Minibinder design against creatinine amidohydrolase

The target is creatinine amidohydrolase, the enzyme that converts creatinine to creatine.

Target sequence: MTGNDELRLTRRTWPEARALFGPDLVAIVPVGSTEPHGPHLPLDVDVTIADAQAMRAAELLVEQGVSAIVLPPVNYGVTFFTDGFEGRVTLRPGTLWAVLEDLVDSLSEQGVRRVVLCNAHLEPGHIKVLRGIAKDYAEPRAEKAVVVFPDNTRRRWAGTLGAEFQSGDCHAGQYETSIVLAADPGGVRAEAQKSLPSVQVDLVEKMQAGAQSFREVGAVDAYCGDPAAATAAEGRELIDALAEMVCVTVRERWPDLFERAAESNR

Starting binder, 82 residues: SRERYEEFMRRLRAAAASGNVRRDLFFIVDDIIPDQDPEFYEYLQEYWFLDFDDDDDDDDDDDDERFVAFLADFAERYFLND

Here is the predicted structure of the unmutated complex.
């Protein structure tokens, strides 16, 4: 896969980054976690999904004439809810804040003014940190980037991601398994995926009532939803929907980038 | 203990008055988490989840004030139990 390397910051040399960095660049930070996702998916699902979303969004932005680059993913997040399942690696919420702050500020020091947080990890404490960063970095300040956070849990976007996602019983289910089938098919344990039963635990209601883990809600294999129903074709559609959310967020925050690009392309 | 309570409340009030209130509150949360109080984590999850489904009610001042009030209530229960 060929043009993808030019969209990745880590595949550029430092003089190439210097030539790219500036106020019109949209820098996209994929944000994931290291978290159990059933017996059928690896621990990096949230990283895989965040990166796929970010890369597709960058492709679409560049096709519209908007300069974009994807940073290396943040591989760790706030992941308390999978307590009791091996392989989970969590940050404290303030630690995640500090990591993101340092990333944004390092880019700001080099002239980057537009940062997008592309997140795939949906734990409330993790989301709260991302929303807080975006609020603190919402307005232009001298020498600081503006940060936007396209939040797929908001009703506007959740409605585009299918019934399982909207039900909330989607952890490592049809929704996420489909995306992994499209983005990293070799990571899916196909026999497990196809043999797993559909699991409905009313995750959102139970979290509202104070449940602290998947074990407490009855998701004893660290998943809910219907992974057996997942397809790569649906995964490609979901990646496109997530990327469209990112592109719309960028356009709404920075419409002048698209106006200048359209004028140049005439 | 009351000594720990008073020190915690000094930090909390300083964070509430700072120009970086959201940031400083998350760092205060980080200092509590190593004590691994399950009651604290349960309250924190519940507090964060109340904000989860809100599309239009993010008034920054109200969110910060609620977070400060939540931490103050927890500190009273947690540190003054001695």
């Amino acid at each position: 896969m060929t043009g993808n390397d030019e969209l990745r910051l880590t595949r550029r040399t430092w003089p190439e980054a210097r030539a790219l960095f500036g106020p019109d660049l949209v820098a996209i930070v994929p944000v994931g976690s290291t978290e159990p996702h059933g017996p059928h998916l690896p621990l990096d699902v949230d990283v895989t999904i965040a990166d796929a979303q970010a890369m597709r969004a960058a492709e679409l932005l560049v096709e519209q004439g908007v300069s974009a680059i994807v940073l290396p993913p943040v591989n760790y997040g706030v992941t308390f809810f999978t307590d009791g399942f091996e392989g989970r690696v969590t940050l404290r919420p303030g630690t995640l804040w500090a990591v993101l702050e340092d990333l944004v500020d390092s880019l700001s020091e080099q002239g980057v003014r537009r940062v997008v947080l592309c997140n795939a990890h949906l734990e409330p404490g993790h989301i709260k940190v991302l929303r807080g960063i975006a609020k603190d970095y919402a307005e232009p300040r001298a020498e600081k980037a503006v940060v936007v956070f396209p939040d797929n849990t908001r009703r506007r976007w959740a409605g585009t991601l299918g019934a399982e996602f909207q039900s909330g019983d989607c952890h490592a289910g049809q929704y996420e398994t489909s995306i992994v089938l499209a983005a990293d098919p070799g990571g899916v344990r196909a026999e497990a995926q196809k043999s797993l039963p559909s699991v409905q635990v009313d995750l959102v209601e139970k979290m509202q009532a104070g449940a602290q883990s998947f074990r407490e809600v009855g998701a004893v294999d660290a998943y809910c939803g219907d992974p057996a129903a997942a397809t790569a074709a649906e995964g490609r559609e979901l990646i496109d929907a997530l990327a469209e959310m990112v592109c719309v967020t960028v356009r709404e925050r920075w419409p002048d980038l698209f106006e200048r690009a359209a004028e140049s392309n005439r | 203990s009351r000594e720990r309570y008073e020190e915690f409340m000094r930090r909390l009030r300083a964070a509430a008055a700072s120009g970086n209130v959201r940031r400083d509150l998350f760092f205060i949360v980080d200092d509590i988490i190593p004590d691994q109080d399950p009651e604290f984590y349960e309250y924190l999850q519940e507090y964060w989840f109340l904000d989860f489904d809100d599309d239009d009610d993010d008034d920054d001042d109200d969110d910060d004030e609620r977070f400060v009030a939540f931490l103050a209530d927890f500190a009273e229960r947690y540190f003054l139990n001695d």

The target's site is largely helical. It offers nonpolar surface around P93, W97 and P124, another patch at V204 and M207, and a basic edge formed by K128, R131, K135, R154 and R155. The binder meets it mainly with its second helix and the acidic loop that follows. All structures and binding effects here are computed, not measured. Each mutant is built on and compared with the parent, the best design so far.

Mutant 1. Binding-wise, the D30N/I33L/F49L variant is predicted to be severely impaired. In the parent, binder D30 hydrogen-bonds to target R92, G94 and T95, I33 rests against target F80, R92 and P93, and F49 lies among target P124, V204, M207 and Q208. The replacements remove a charge, rebranch a side chain and shrink a large hydrophobic one. The mutant cannot be placed reliably on the target, and the cause cannot be assigned to any one of them.

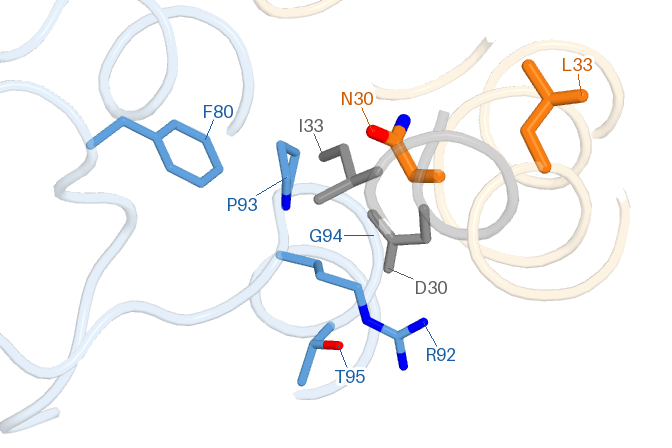
D30N and I33L near target F80 and R92 to T95, with old side chains gray, new ones orange and target residues blue. In every panel, a dashed line is a polar contact in that particular model; the description keeps to bonds found in a majority of the models.

Mutant 2. F79I is worth a look, because it is predicted to improve binding. Binder position 79, in the third helix, makes no lasting contact with the target as either residue, so the contacts do not explain the gain. An effect on the binder's own packing is possible. This mutant becomes the parent.

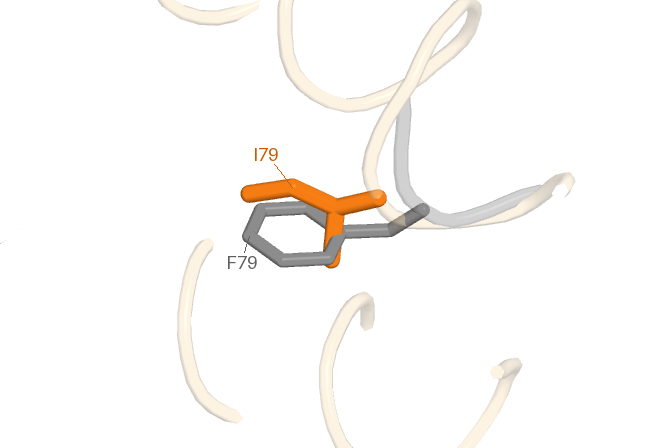
F79I, with no target residue near enough to be drawn.

Mutant 3. The E42K/F52L/D63E variant is expected to gain affinity. Binder K42 keeps the contact with target Q212 and removes an acid that sat near target E216. In the loop, F52 leans on target R131 in the parent, whereas L52 reaches P124, I127 and K128 as well. Binder E63, in the third helix, keeps the salt bridge to target K135 and extends to K128. Less repulsion, a closer fit and a longer reach are all plausible contributors, though none is isolated. All three replacements are carried forward.

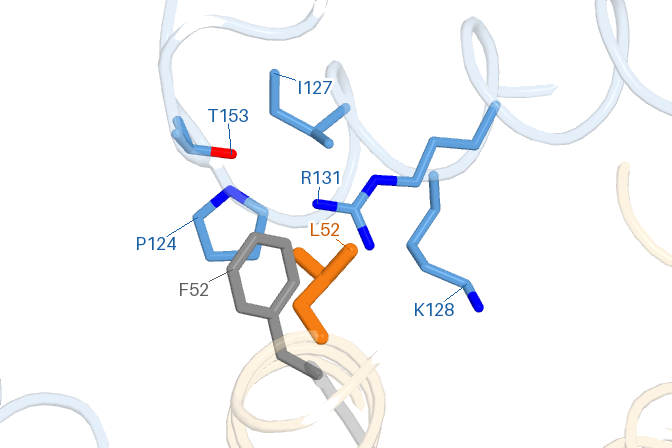
F52L beside target P124, I127, K128, R131 and T153.

Mutant 4. I'd call I33M neutral for predicted binding. At this second-helix position, methionine keeps the contact with target F80 and trades P93 for R92, apparently exchanging one modest contact for another. The parent stays.

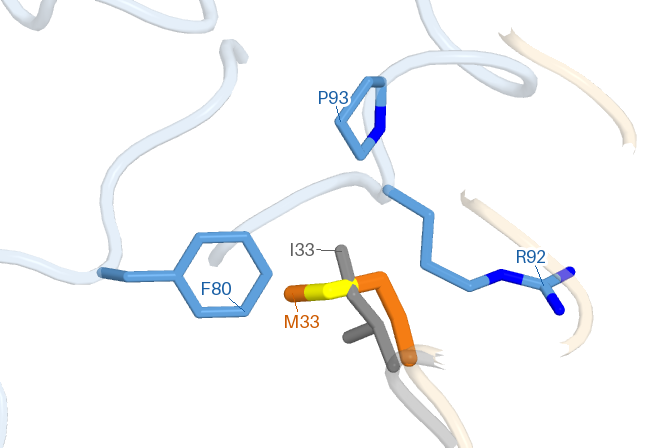
I33M beside target F80, R92 and P93.

Mutant 5. Introducing F26H/E39G/W48F into the binder sharply lowers its predicted affinity, and no dependable complex emerges. In the parent, binder F26 sits among target P93, W97, K128 and V129, while W48 covers target P93, P124, G125 and K128. Histidine is more polar than phenylalanine, and phenylalanine covers less than tryptophan. Binder E39 has no stable contact, but glycine could weaken its helix. Any of these may contribute, and none is kept.

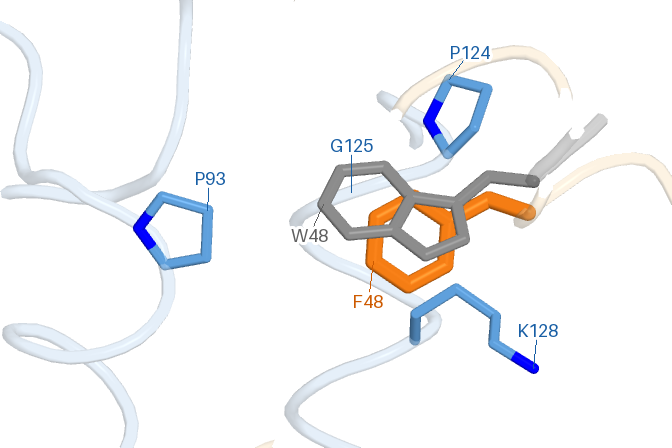
W48F, laid onto the parent's pose, with target P93, P124, G125 and K128.

Mutant 6. Here E39K is examined. Predicted binding is essentially unaffected by it. Neither side chain at this second-helix position holds on to the target, which probably explains why reversing the charge matters so little. The parent is retained.

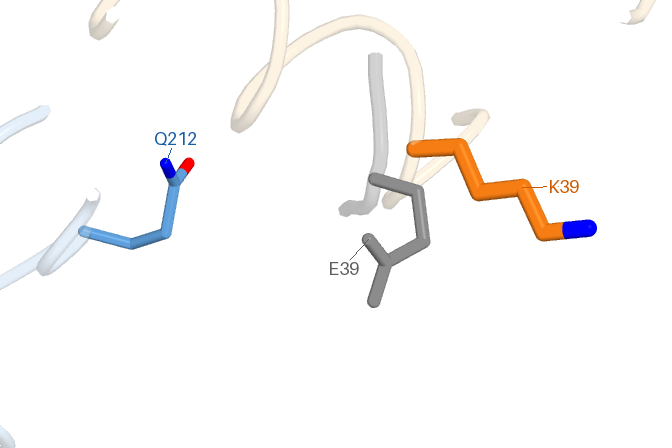
E39K with target Q212.

Mutant 7. Binding-wise, the R22M/D30G/Q45K variant is modelled as greatly impaired. Binder M22 still touches target W97 and G132 but loses the contact with K135 and the salt bridge to D136. Binder G30 makes a backbone hydrogen bond with target R92, but the aspartate's bonds to G94 and T95 disappear. Binder K45 improves on a glancing glutamine, touching target F80 and hydrogen-bonding to Q212. The lost polar anchors likely outweigh that gain, though their shares are unknown. The mutant is dropped.

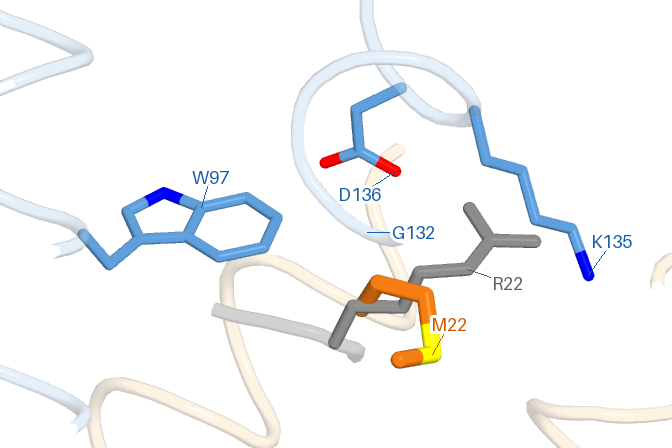
R22M with target W97, G132, K135 and D136.

Mutant 8. F27Y/D55L is worth a look, because it leaves predicted binding about where it was. Binder Y27 keeps the contact with target G94 but loses A98. In the loop, L55 gives up the salt bridge and backbone hydrogen bond to target R154 and only grazes R154 and R155. With so many aspartates nearby, this particular one may be dispensable. The parent stands.

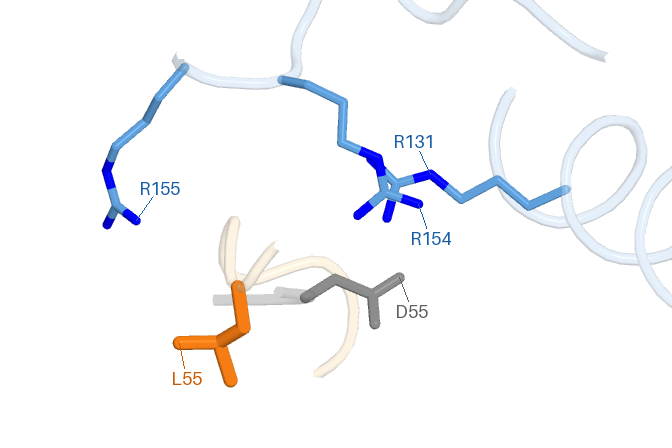
D55L near target R131, R154 and R155.

Mutant 9. The E39M variant is expected to keep the parent's affinity. Like glutamate and lysine, methionine finds no steady partner on the target from binder position 39, so added hydrophobicity appears to buy nothing. It is not adopted.

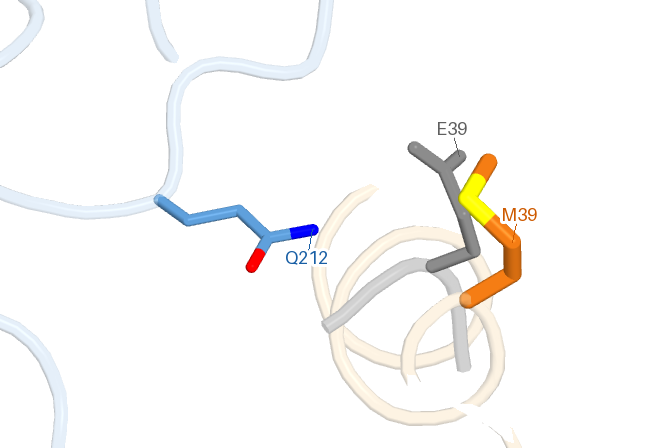
E39M with target Q212.

Mutant 10. I'd call F27H/D30E/E46Q a heavy loser for predicted binding, with no trustworthy placement on the target. Binder F27 normally lies against target G94 and A98, a small nonpolar surface that may suit histidine poorly. Binder D30 bonds to the backbone of target G94 and T95, where a helix begins, and glutamate may be too long for that geometry. Binder E46 only brushes target M207, Q208 and G210, making it the weakest suspect. The parent is unchanged.

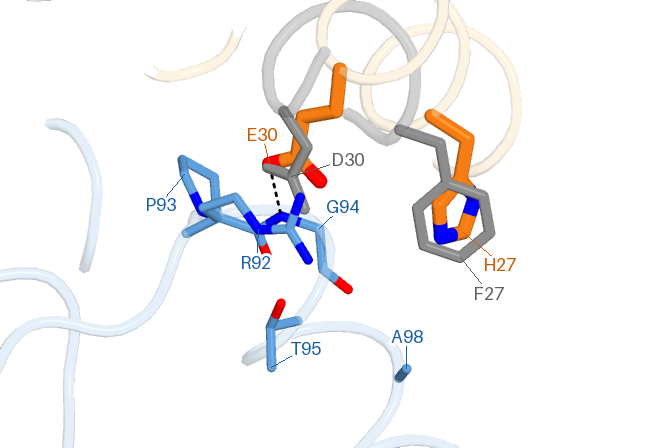
D30E and F27H with target R92, P93, G94, T95 and A98.

Mutant 11. Introducing R10A/Y41R/K42R into the binder roughly preserves its predicted affinity. Binder position 10, in the first helix, has no steady target contact either way. Binder R41 stays against target F80 and swaps a hydrogen bond to E123 for a salt bridge to D83, while coming close to the like-charged R88. Binder R42 adds a contact with target G210 and a backbone hydrogen bond with Q212. The gains and costs may cancel, and the parent stays.

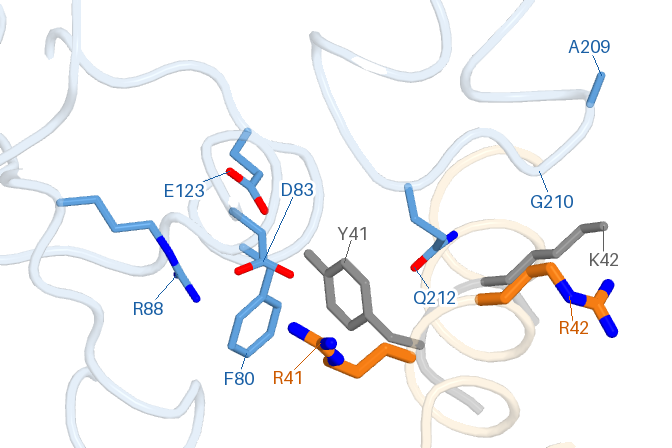
Y41R and K42R with target F80, D83, R88, E123, G210 and Q212.

Mutant 12. Here R23I/F26K/L52M is examined. Predicted binding is drastically diminished by it, and the bound arrangement is left uncertain. Binder R23 lies against target W97 and pairs with E101, a salt bridge isoleucine cannot make. F26K puts a charge where a ring sat among target P93, W97, K128 and V129, which looks especially costly. L52M is chemically milder, but its effect beside target I127 and R131 cannot be separated. None is carried forward.

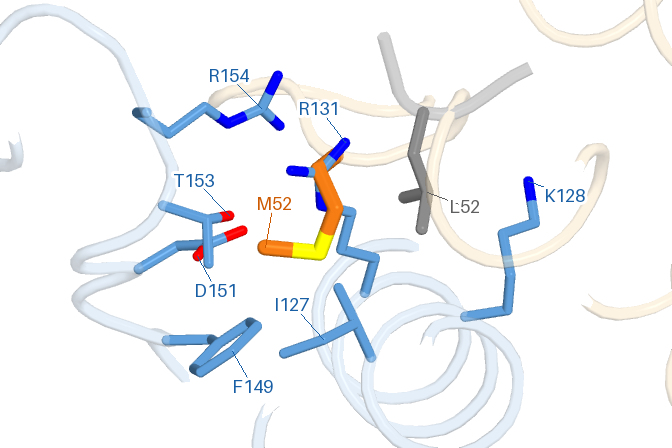
L52M, laid onto the parent's pose, near target I127, K128, R131, T153 and R154.

Mutant 13. Binding-wise, the F26W/D56E variant is predicted to be impaired. Binder W26 touches the same target residues as F26, so the larger ring recruits nothing new. Binder E56 loses a faint contact with target R154, and the loop's contacts shift, with D55 losing a backbone hydrogen bond to that arginine and D53 gaining one. Crowding at position 26 is possible, but the contacts do not settle the cause. The parent is kept.

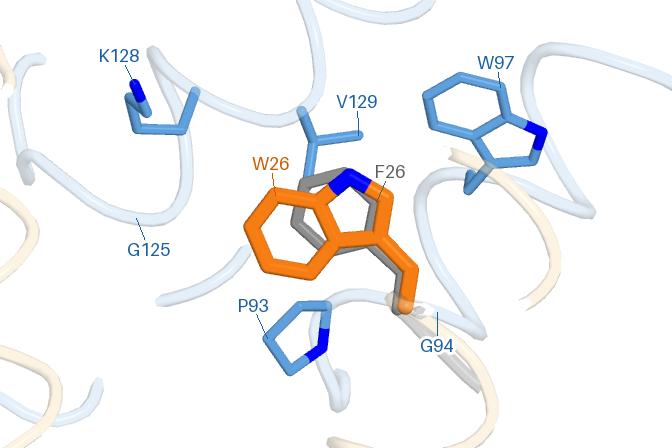
F26W with target P93, G94, W97, G125, K128 and V129.

Mutant 14. I33L/E39D is worth a look, because it hardly moves predicted binding. Binder L33 touches target R92 in place of F80 and P93, and D39 has no steady partner. As with methionine, position 33 seems to accept a different aliphatic shape, which suggests I33L alone does not account for mutant 1. The parent stays.

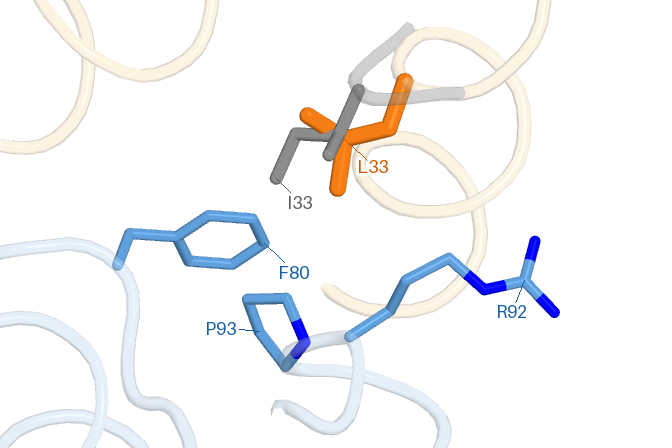
I33L beside target F80, R92 and P93.

Mutant 15. The E39D variant is expected to match the parent's affinity. On its own, the shorter acid again makes no lasting target contact, in keeping with the other single replacements at binder position 39. It is set aside.

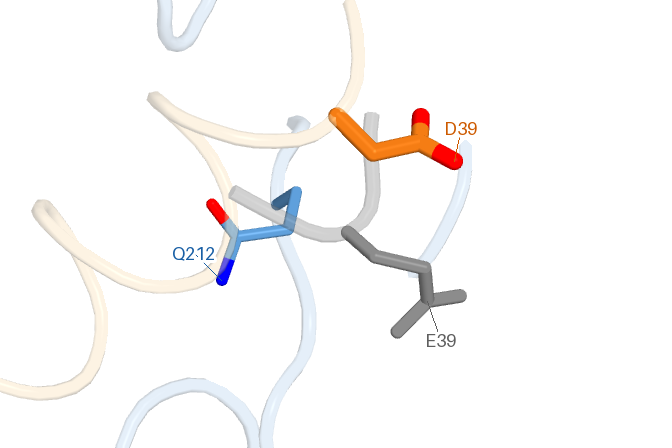
E39D with target Q212.

Mutant 16. I'd call Y41R/D51E a winner for predicted binding. Binder R41 again keeps target F80 and trades E123 for a salt bridge to D83, despite nearby R88. One helical turn along, binder Q45 now touches target F80 and hydrogen-bonds to Q212. Binder E51, however, loses the aspartate's salt bridge and only skims target K128. The contacts around R41 look like the source of the gain, but Y41R also appears in the neutral mutant 11, so the credit stays with the pair. This becomes the parent.

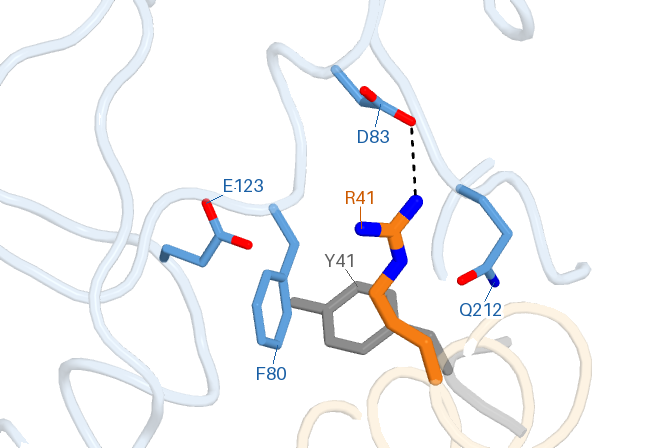
Y41R with target F80, D83, E123 and Q212.

Mutant 17. Introducing D30N/I33M into the binder leaves its predicted affinity about the same. Binder N30 loses the salt bridge to target R92 and the bond to the T95 backbone, but still hydrogen-bonds with R92, G94 and T95. Binder M33 touches target F80 and R92 instead of P93. Size and hydrogen bonding thus seem to matter more than charge at position 30. F49L is left as the main suspect in mutant 1, although the parent differs and a combined effect remains possible. Neither replacement is kept.

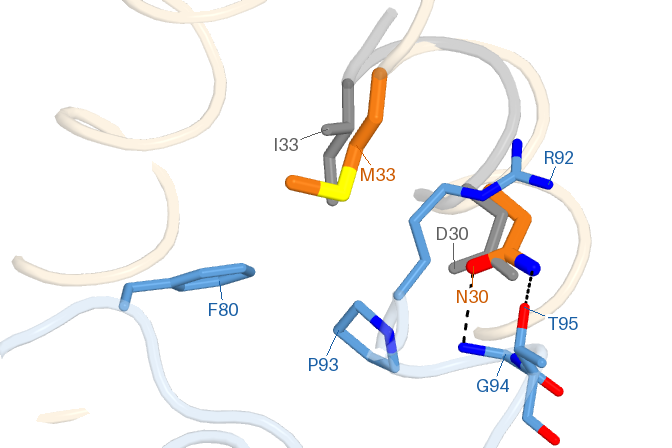
D30N and I33M with target F80, R92, P93, G94 and T95.

The best design is mutant 16, which carries Y41R/E42K/D51E/F52L/D63E/F79I. It is predicted to bind far better than the starting binder, and its interface is modelled with confidence.

Final sequence: SRERYEEFMRRLRAAAASGNVRRDLFFIVDDIIPDQDPEFRKYLQEYWFLELDDDDDDDDDDEDERFVAFLADFAERYILND

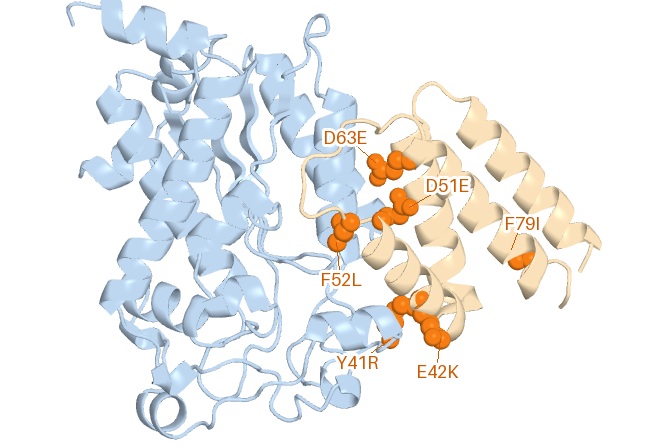
The final complex, target pale blue and binder pale orange, with side chains that differ from the start as orange spheres.

The predictions favor an aromatic core on the binder's second helix: F26 against target P93, W97 and V129, W48 over target P124 and G125, and F49 toward target V204 and M207. Binder position 30 suits a short hydrogen-bonding side chain, aspartate or asparagine, at target G94 and T95. Binder R22 and R23 complement target D136 and E101. These assignments are inferred from contacts and combined replacements.

Around that core, the favored design has binder R41 toward target D83, K42 in place of an acid near target E216, leucine at 52 against target I127, and an acidic loop and E63 facing the target's basic edge. Isoleucine at binder position 79 helps in the models without a steady target contact. There is latitude at binder positions 33 and 39, and apparently at 55 and for tyrosine at 27.

The replacements to avoid are those prominent in mutants predicted to lose affinity: polar, charged or bulkier side chains at binder position 26, histidine at 27, glycine or glutamate at 30, smaller side chains at 48 or 49, and loss of the arginine at 22 or 23.